The binder covers a patch of helices and loops on an M67 family metallopeptidase from Chloroflexota, a surface that mixes nonpolar side chains with polar and charged ones.

Target sequence: MFSINNEHKQEIISHALEENPNECCGILVGKDGVVDKVRRMTNTAASPYRYDMDPSELMNILDSEYENSENELVAIYHSHTHSEAYPSDTDVRLAPTSFFPDAFYILVSLLDKDNPDVRSFRIEDGIVKEEELGID

The starting design is a 94-residue minibinder: NRKMKFIVMVQPQDGGLASVLALLKRDGEVLVVRVPIDLDNVDPEKTAQKVVDRVAKEAGLSSPEDLKILAKMKEEVIKFLNSLSWENLKGYFQ

Computed backbone of the complex, before any changes:
């Protein structure tokens, strides 16, 4: 089970709406699987259909979060501007190319911009398993 | 104790190539090491050795303690590269 609070959820949604029509991306950081912060990142693809995280930006965020709070990466999020909140084939293929084997993946769908859908997943060995997303 | 944190990734390159990207932070600076990988003949051991050799050279790591860190880094890079489906990635990167 994976939990965030309503403020974290609203921050992710706000980020997605602000970047629309481009996909947004970012990470959630915390300790022992408990989320502390949402950290927005730049989608270097600048595209409504895909996202790319800049590796140097990611490293700087993670280093700063560890130095200041002992936070580590808990989740990676991105938005889908025209599809459901479910990992695409590309999302599944690219998930293992980063060294974050324990990361949760959060998808935000803007199909209904008045009521964005937010879902959470594990992606292991090409297999998508939806995780119940608790809101505290 | 402060611990050197590193991130390792695989990224596509032009022409259907790929590279292993290793990033580590020390003394306020991000060191970026990029090692090409032959998608037709992936060799995790040789690739990981090239990664740690470049890290050692660029970060000036040569002490016995540094060599232990580099050996652990090599093991982690090998494990990471062995965990990937290179057949699937090759189809995506082209």
């Amino acid at each position: 089970m994976f939990s965030i609070n309503n403020e974290h959820k609203q921050e992710i949604i706000s980020h997605a709406l602000e970047e629309n029509p481009n996909e947004c991306c970012g990470i959630l950081v915390g300790k022992d699987g408990v989320v502390d912060k949402v950290r927005r990142m730049t989608n270097t693809a600048a595209s409504p259909y895909r996202y790319d995280m800049d590796p140097s930006e990611l490293m700087n965020i993670l280093d700063s979060e560890y130095e200041n709070s002992e936070n580590e990466l808990v989740a990676i999020y991105h938005s889908h501007t025209h599809s459901e909140a479910y990992p695409s084939d590309t999302d599944v293929r690219l998930a293992p190319t980063s060294f974050f084997p324990d990361a949760f993946y959060i998808l935000v769908s803007l199909l209904d911009k008045d009521n964005p859908d937010v879902r959470s997943f594990r992606i292991e060995d090409g297999i998508v398993k939806e995780e119940e997303l608790g809101i505290d | 104790n402060r611990k050197m944190k590193f991130i390792v990734m695989v990224q596509p390159q032009d022409g259907g190539l790929a590279s292993v990207l290793a990033l580590l932070k020390r003394d306020g600076e991000v060191l970026v090491v990029r090692v090409p990988i032959d998608l037709d003949n992936v060799d995790p051991e040789k690739t990981a050795q090239k990664v740690v050799d470049r890290v050692a050279k660029e970060a000036g790591l040569s002490s016995p303690e540094d060599l232990k860190i580099l050996a652990k880094m090599k093991e982690e890079v090998i494990k990471f590269l062995n965990s990937l489906s290179w057949e699937n990635l090759k189809g995506y990167f082209q």

The binder's strands lie across target P55 and M59 and run alongside target T97 to F100, while its third helix meets target T90 to T97. Below, target residues are always marked as such, and all others belong to the binder. Each mutant is compared with its parent, the best design up to that point. Nothing here is measured in a lab: both the structures and the effects are computed predictions.

Problem: On the first strand, F6 grazes target M59, while V10 rests on target T97 and shares a backbone hydrogen bond with it. What does F6E+V10F do?

Solution: It is predicted to weaken binding, and no reliable pose emerges. Phenylalanine may crowd the backbone pairing, although the new glutamate could also be responsible.

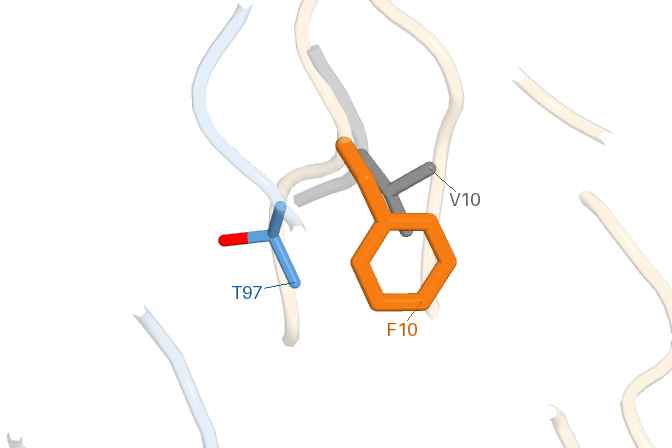
V10F beside target T97, with the old side chain in gray, the new one in orange and the target in blue. Dashes in these pictures mark polar contacts in a single prediction; the text counts only contacts that most of the models share.

Problem: K25, on the second strand, touches target M59, hydrogen-bonds to target N60 and forms a salt bridge with target D63. E76, in the second helix, brushes target F99. How does K25R+E76N fare?

Solution: The pair is predicted to be harmless but no improvement, so the parent stays. R25 bridges target D63 and E67, N76 has no lasting contact, and N88 loses its hydrogen bond to target R93. Gains and losses may cancel.

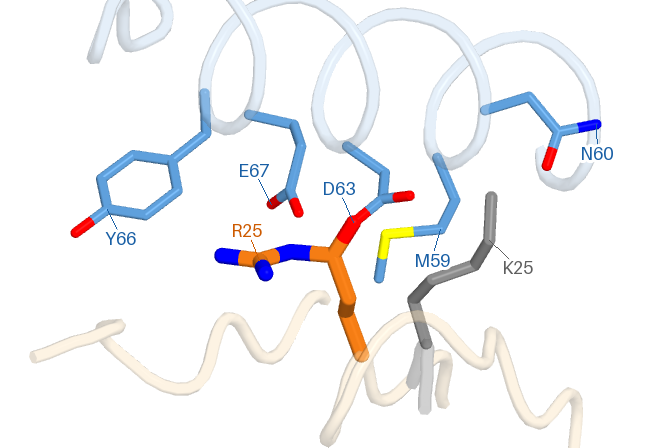
K25R near target M59, N60, D63 and E67.

Problem: Loop residue L84 leans on target P96, and Y92 in the third helix lies against target T90, R93 and L94. What follows from L84F+Y92W?

Solution: Predicted binding diminishes. The binder can no longer be placed with confidence, perhaps because one or both larger side chains lack room.

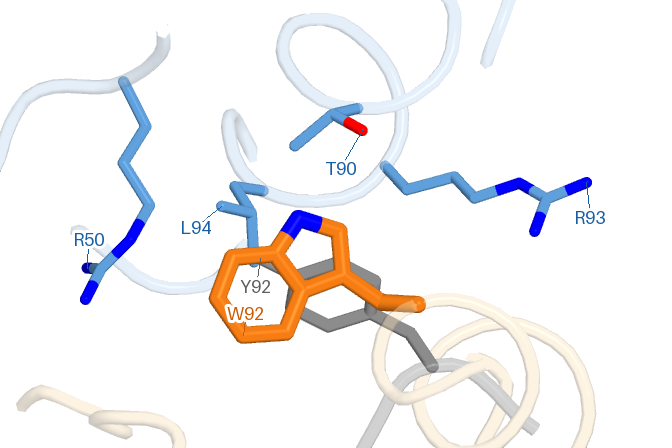
Y92W among target T90, R93 and L94.

Problem: V8 on the first strand contacts target F99, and L23 on the second covers target P55 and M59. What is the effect of V8A+L23E?

Solution: This mutant is predicted to be harmful, and its pose is uncertain. Alanine offers less surface and glutamate brings charge to a nonpolar patch, so either could be costly.

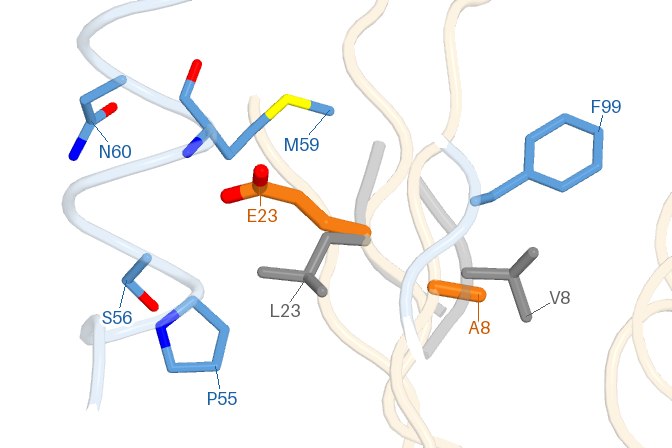
V8A+L23E laid onto the parent's pose, near target P55, M59 and F99.

Problem: I7 on the first strand sits against target M59 and F100, and L21 on the second against target P55. How does I7A+L21M compare?

Solution: It is predicted to weaken binding greatly, leaving no dependable pose. Trimming I7 plausibly opens a gap in the hydrophobic contact, but its effect cannot be separated from that of L21M.

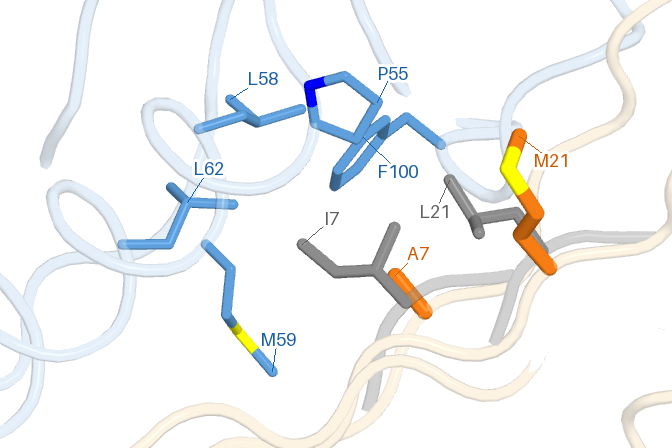
I7A+L21M laid onto the parent's pose, near target P55, L58, M59 and F100.

Problem: M9 reaches from the first strand to target P55 and S98, and L21 also meets that proline. What happens with M9D+L21M?

Solution: Binding is predicted to diminish, and the placement is unreliable. Burying a short, charged aspartate is a likely penalty, though L21M may contribute.

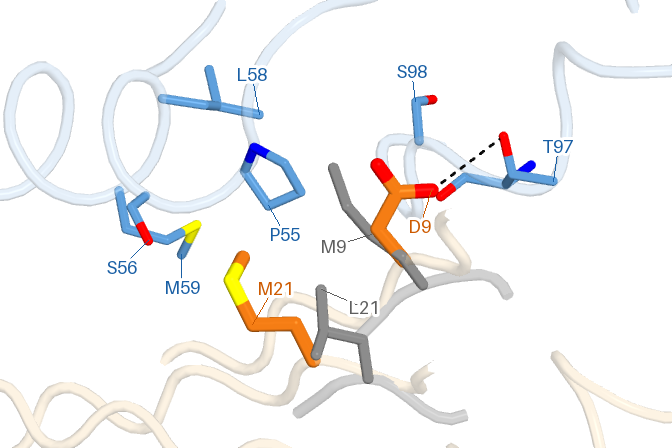
M9D+L21M with target P55, M59 and S98.

Problem: M9E+F93S replaces the same methionine, along with a third-helix phenylalanine that skims target L94. What do you expect?

Solution: These substitutions are predicted to be harmful. No clear pose results, but glutamate's extra length presumably does little to make a charge welcome beside target P55. Losing the F93 ring may also matter.

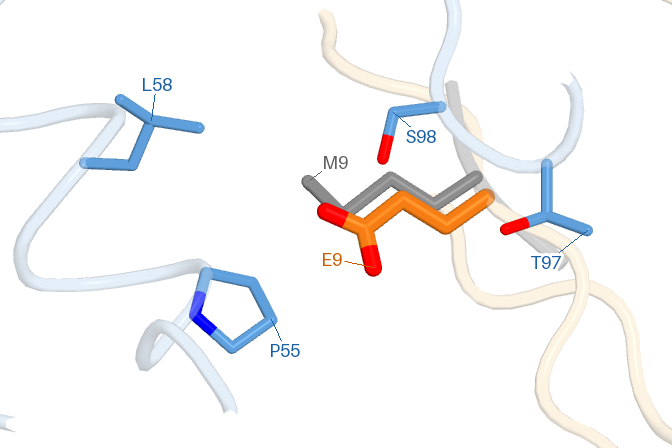
M9E near target P55, L58, T97 and S98.

Problem: F80 in the second helix presses on target T97 and F99, and L84 on target P96. Where does F80K+L84I lead?

Solution: It is predicted to strengthen binding and becomes the parent. K80 hydrogen-bonds to the backbone of target P96 and S98, and I84 contacts target P96 and T97. Elsewhere, K3 gains a salt bridge to target E67, and I7 reaches target F99. Lysine's amine probably suits the exposed carbonyls where the target helix ends, though neither substitution is tested alone.

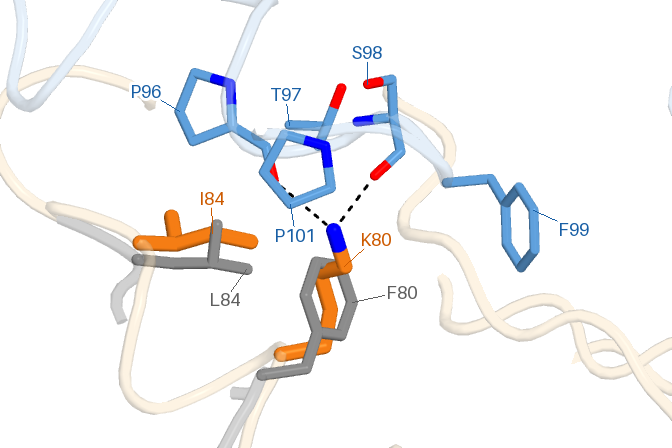
F80K+L84I beside target P96, T97, S98 and F99.

Problem: Loop residues R26 and D27 have no stable contact with the target. What comes of R26K+D27N?

Solution: The pair is predicted to boost binding and is carried forward. Neither new residue engages the target. I7 gains target L58, while K3 loses its salt bridge and M9 its contact with target P55. These shifts do not clearly explain the gain.

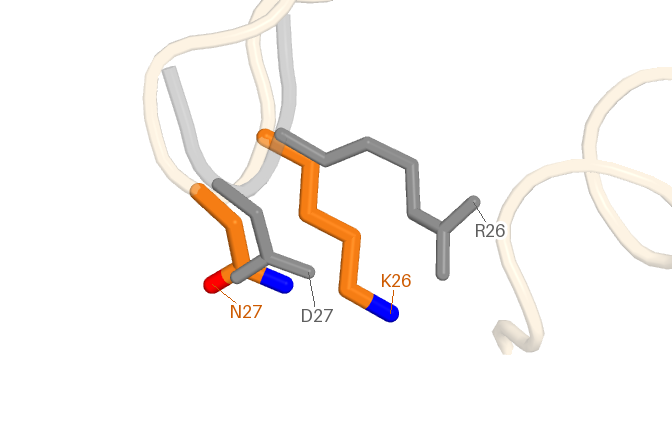
R26K+D27N, with no target residue close enough to draw.

Problem: L21 rests on target P55, and K80 bonds to the backbone of target P96 and S98. How does L21Y+K80R turn out?

Solution: Predicted binding weakens sharply, with no trustworthy pose. Arginine keeps the charge but may not fit the carbonyls as lysine does, and tyrosine may be too bulky at position 21.

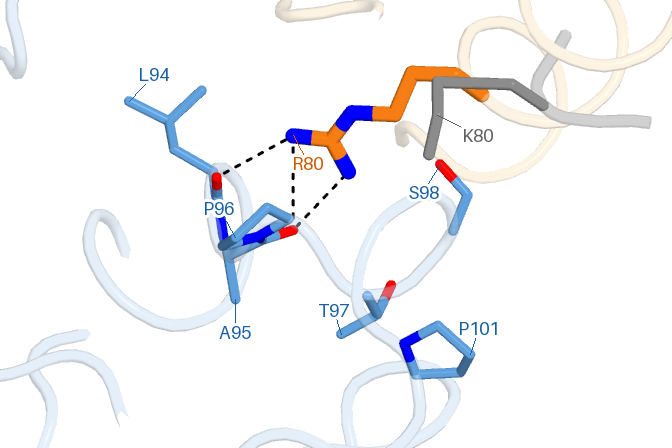
K80R near target P96, T97 and S98.

Problem: N1, at the binder's tip, makes no regular contact, whereas Y92 meets target T90, R93 and L94. What does N1H+Y92R change?

Solution: It is predicted to diminish binding. H1 only brushes target Y66, R92 keeps target T90 and R93 but loses target L94, and I7 loses target L58. A positive charge beside target R93 may be a poor trade for an aromatic ring.

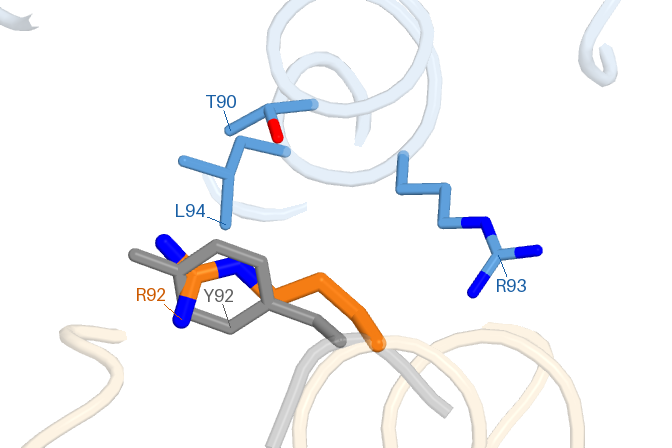
Y92R with target T90, R93 and L94.

Problem: F6 lightly touches target M59, and K25 engages target M59, N60 and D63. What is the result of F6L+K25R?

Solution: The mutant is predicted to be very harmful. L6 has no lasting contact, R25 merely grazes target D63, and I7 loses target L58, although K80 gains target T97. K25R appeared tolerable earlier, so F6L or the changed parent may account for the difference.

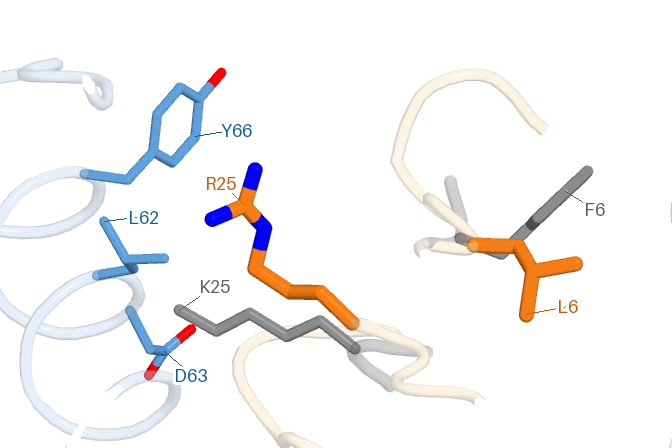
F6L+K25R near target L62, D63 and Y66, with the parent laid onto the new pose.

Problem: On the first strand, F6 and P12 only skim target M59 and L94, respectively. How about F6R+P12A?

Solution: Binding is predicted to weaken. Both slight contacts persist, so the interface offers no explanation. The old residues may help shape the strand.

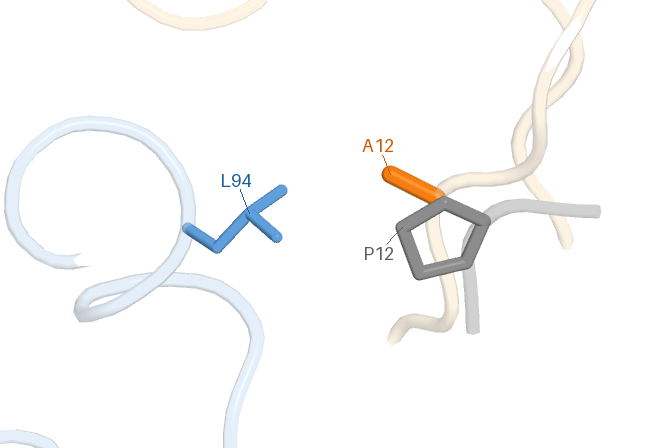
P12A beside target L94.

Problem: M9 now lies against target F99, and the backbone of N88 in the third helix hydrogen-bonds to target R93. What does M9F+N88A bring?

Solution: It is predicted to be harmful. F9 touches both target P55 and F99, but A88 lacks the hydrogen bond and I7 loses target L58. A rigid ring may fit less well than flexible methionine, or alanine may shift the helix.

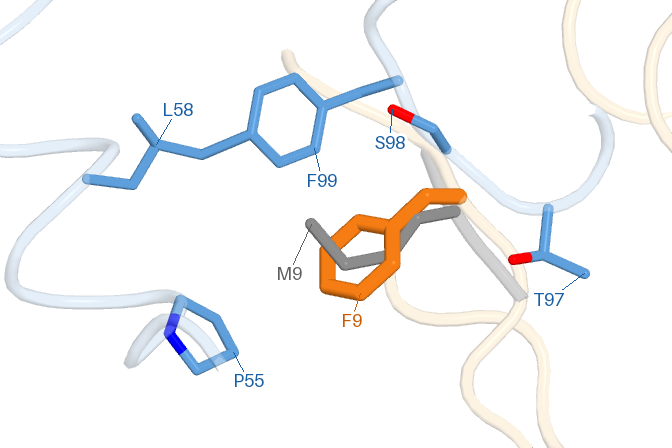
M9F among target P55, L58 and F99.

Problem: I84 contacts target P96 and T97, and N88 bonds to target R93. What happens under I84L+N88D?

Solution: Predicted binding diminishes. L84 keeps both partners, but D88 hardly reaches target R93. M9 gains target S98 and P12 gains target L94, while I7 loses target L58. The binder may settle differently, and placing an acid near arginine yields no salt bridge here.

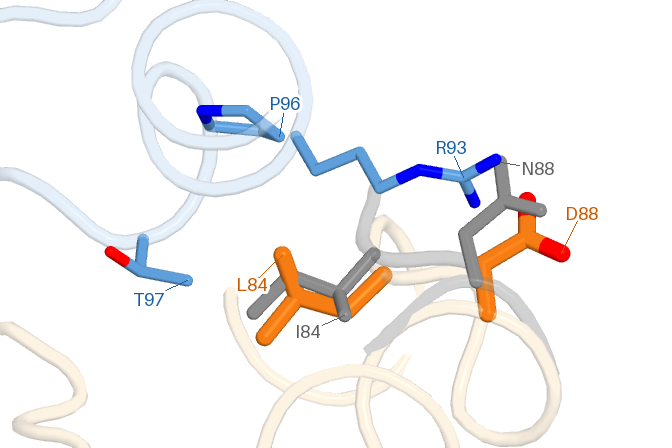
I84L+N88D with target R93, P96 and T97.

Problem: Neither S19 on the second strand nor L67 in the second helix holds a contact with the target. How does S19A+L67K fare?

Solution: It is predicted to boost binding greatly and becomes the parent. Both positions stay off the interface, yet K5 gains salt bridges to target D63 and E67, and M9 regains target P55. L21 and L23 leave that proline, and I7 leaves target F99. The effect seems indirect, perhaps a change in how the sheet sits.

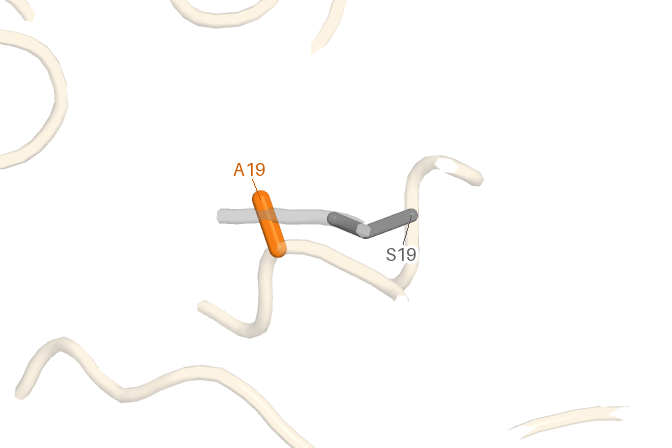
S19A, with no target residue near enough to show.

Problem: V8 now just brushes target S98 and F99. Q11, on the same strand, rests on target P55 and hydrogen-bonds to the backbone of target M53. What does V8P+Q11R do?

Solution: The pair is predicted to weaken binding. R11 trades those contacts for a salt bridge with target D52, and P8 grazes target F99. I7 swaps target L58 for target F99, and K80 gains target T97. Proline may distort the strand, and the bridge may not repay what glutamine supplied.

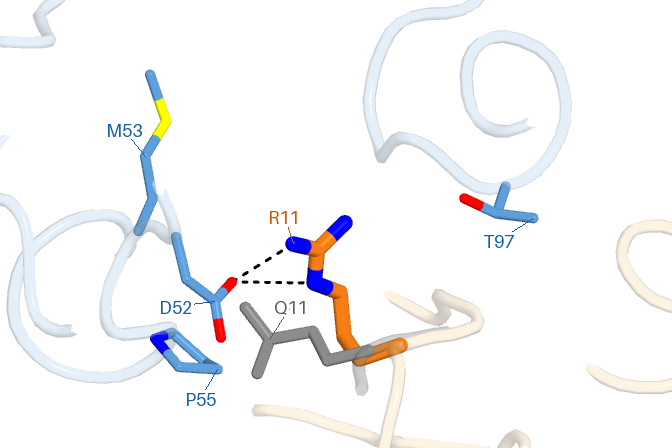
Q11R near target D52, M53 and P55.

Problem: F6 skims target M59, and V30 on the third strand sits against target S56 and M59. What is the effect of F6R+V30L?

Solution: It is predicted to be harmful, although both positions keep their partners. The contacts do not explain this, but every mutant replacing F6 does worse, which suggests a structural role for its ring.

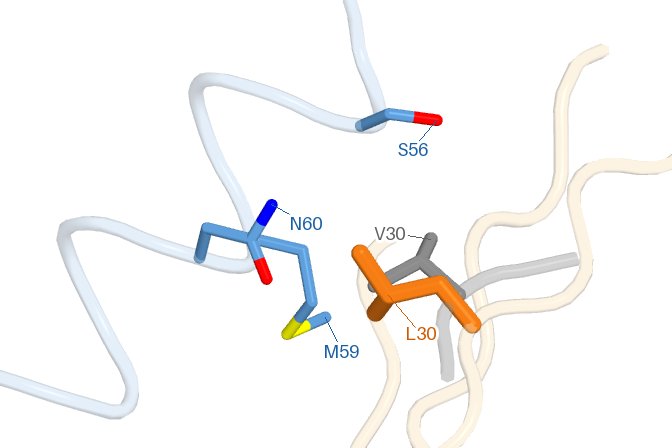
V30L beside target S56, M59 and N60.

The best design overall carries F80K+L84I, R26K+D27N and S19A+L67K. It is predicted to bind far more strongly than the starting design, with a confidently modelled interface.

Final sequence: NRKMKFIVMVQPQDGGLAAVLALLKKNGEVLVVRVPIDLDNVDPEKTAQKVVDRVAKEAGLSSPEDKKILAKMKEEVIKKLNSISWENLKGYFQ

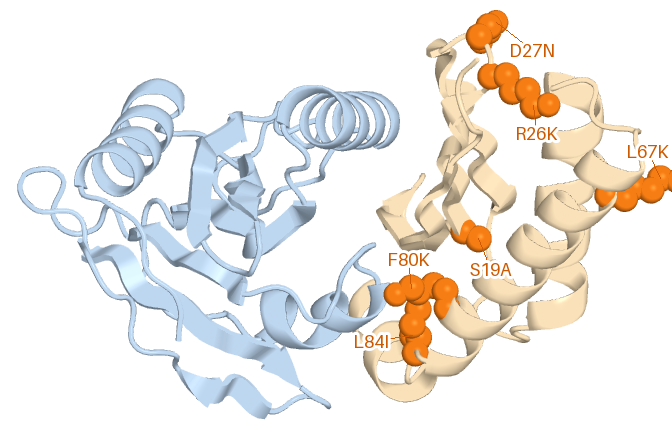
The final complex, with the target in pale blue, the binder in pale orange and side chains that differ from the start as orange spheres.

For this target, the predictions favor a nonpolar sheet face over target P55, L58 and M59, supplied by I7, M9, V20, A22, L24, V30 and V32. Hydrogen bonds to the target's backbone surround it: the V10 backbone pairs with target T97, glutamine at 11 reaches target M53, and lysine at 80 meets target P96 and S98, with a branched isoleucine nearby at 84. Lysine at 5 complements acidic target D63 and E67. In the third helix, N88, L89 and the aromatic Y92 and F93 cover target T90, R93 and L94.

Because substitutions come in pairs, individual warnings are tentative. The predictions disfavor acids at 9 and 23, a smaller residue at 7, larger rings at 10, 21, 84 and 92, arginine at 11, 80 or 92, proline at 8, and replacing F6 or N88. They also reward attention to positions outside the interface, where substitutions may improve how the contacting residues sit.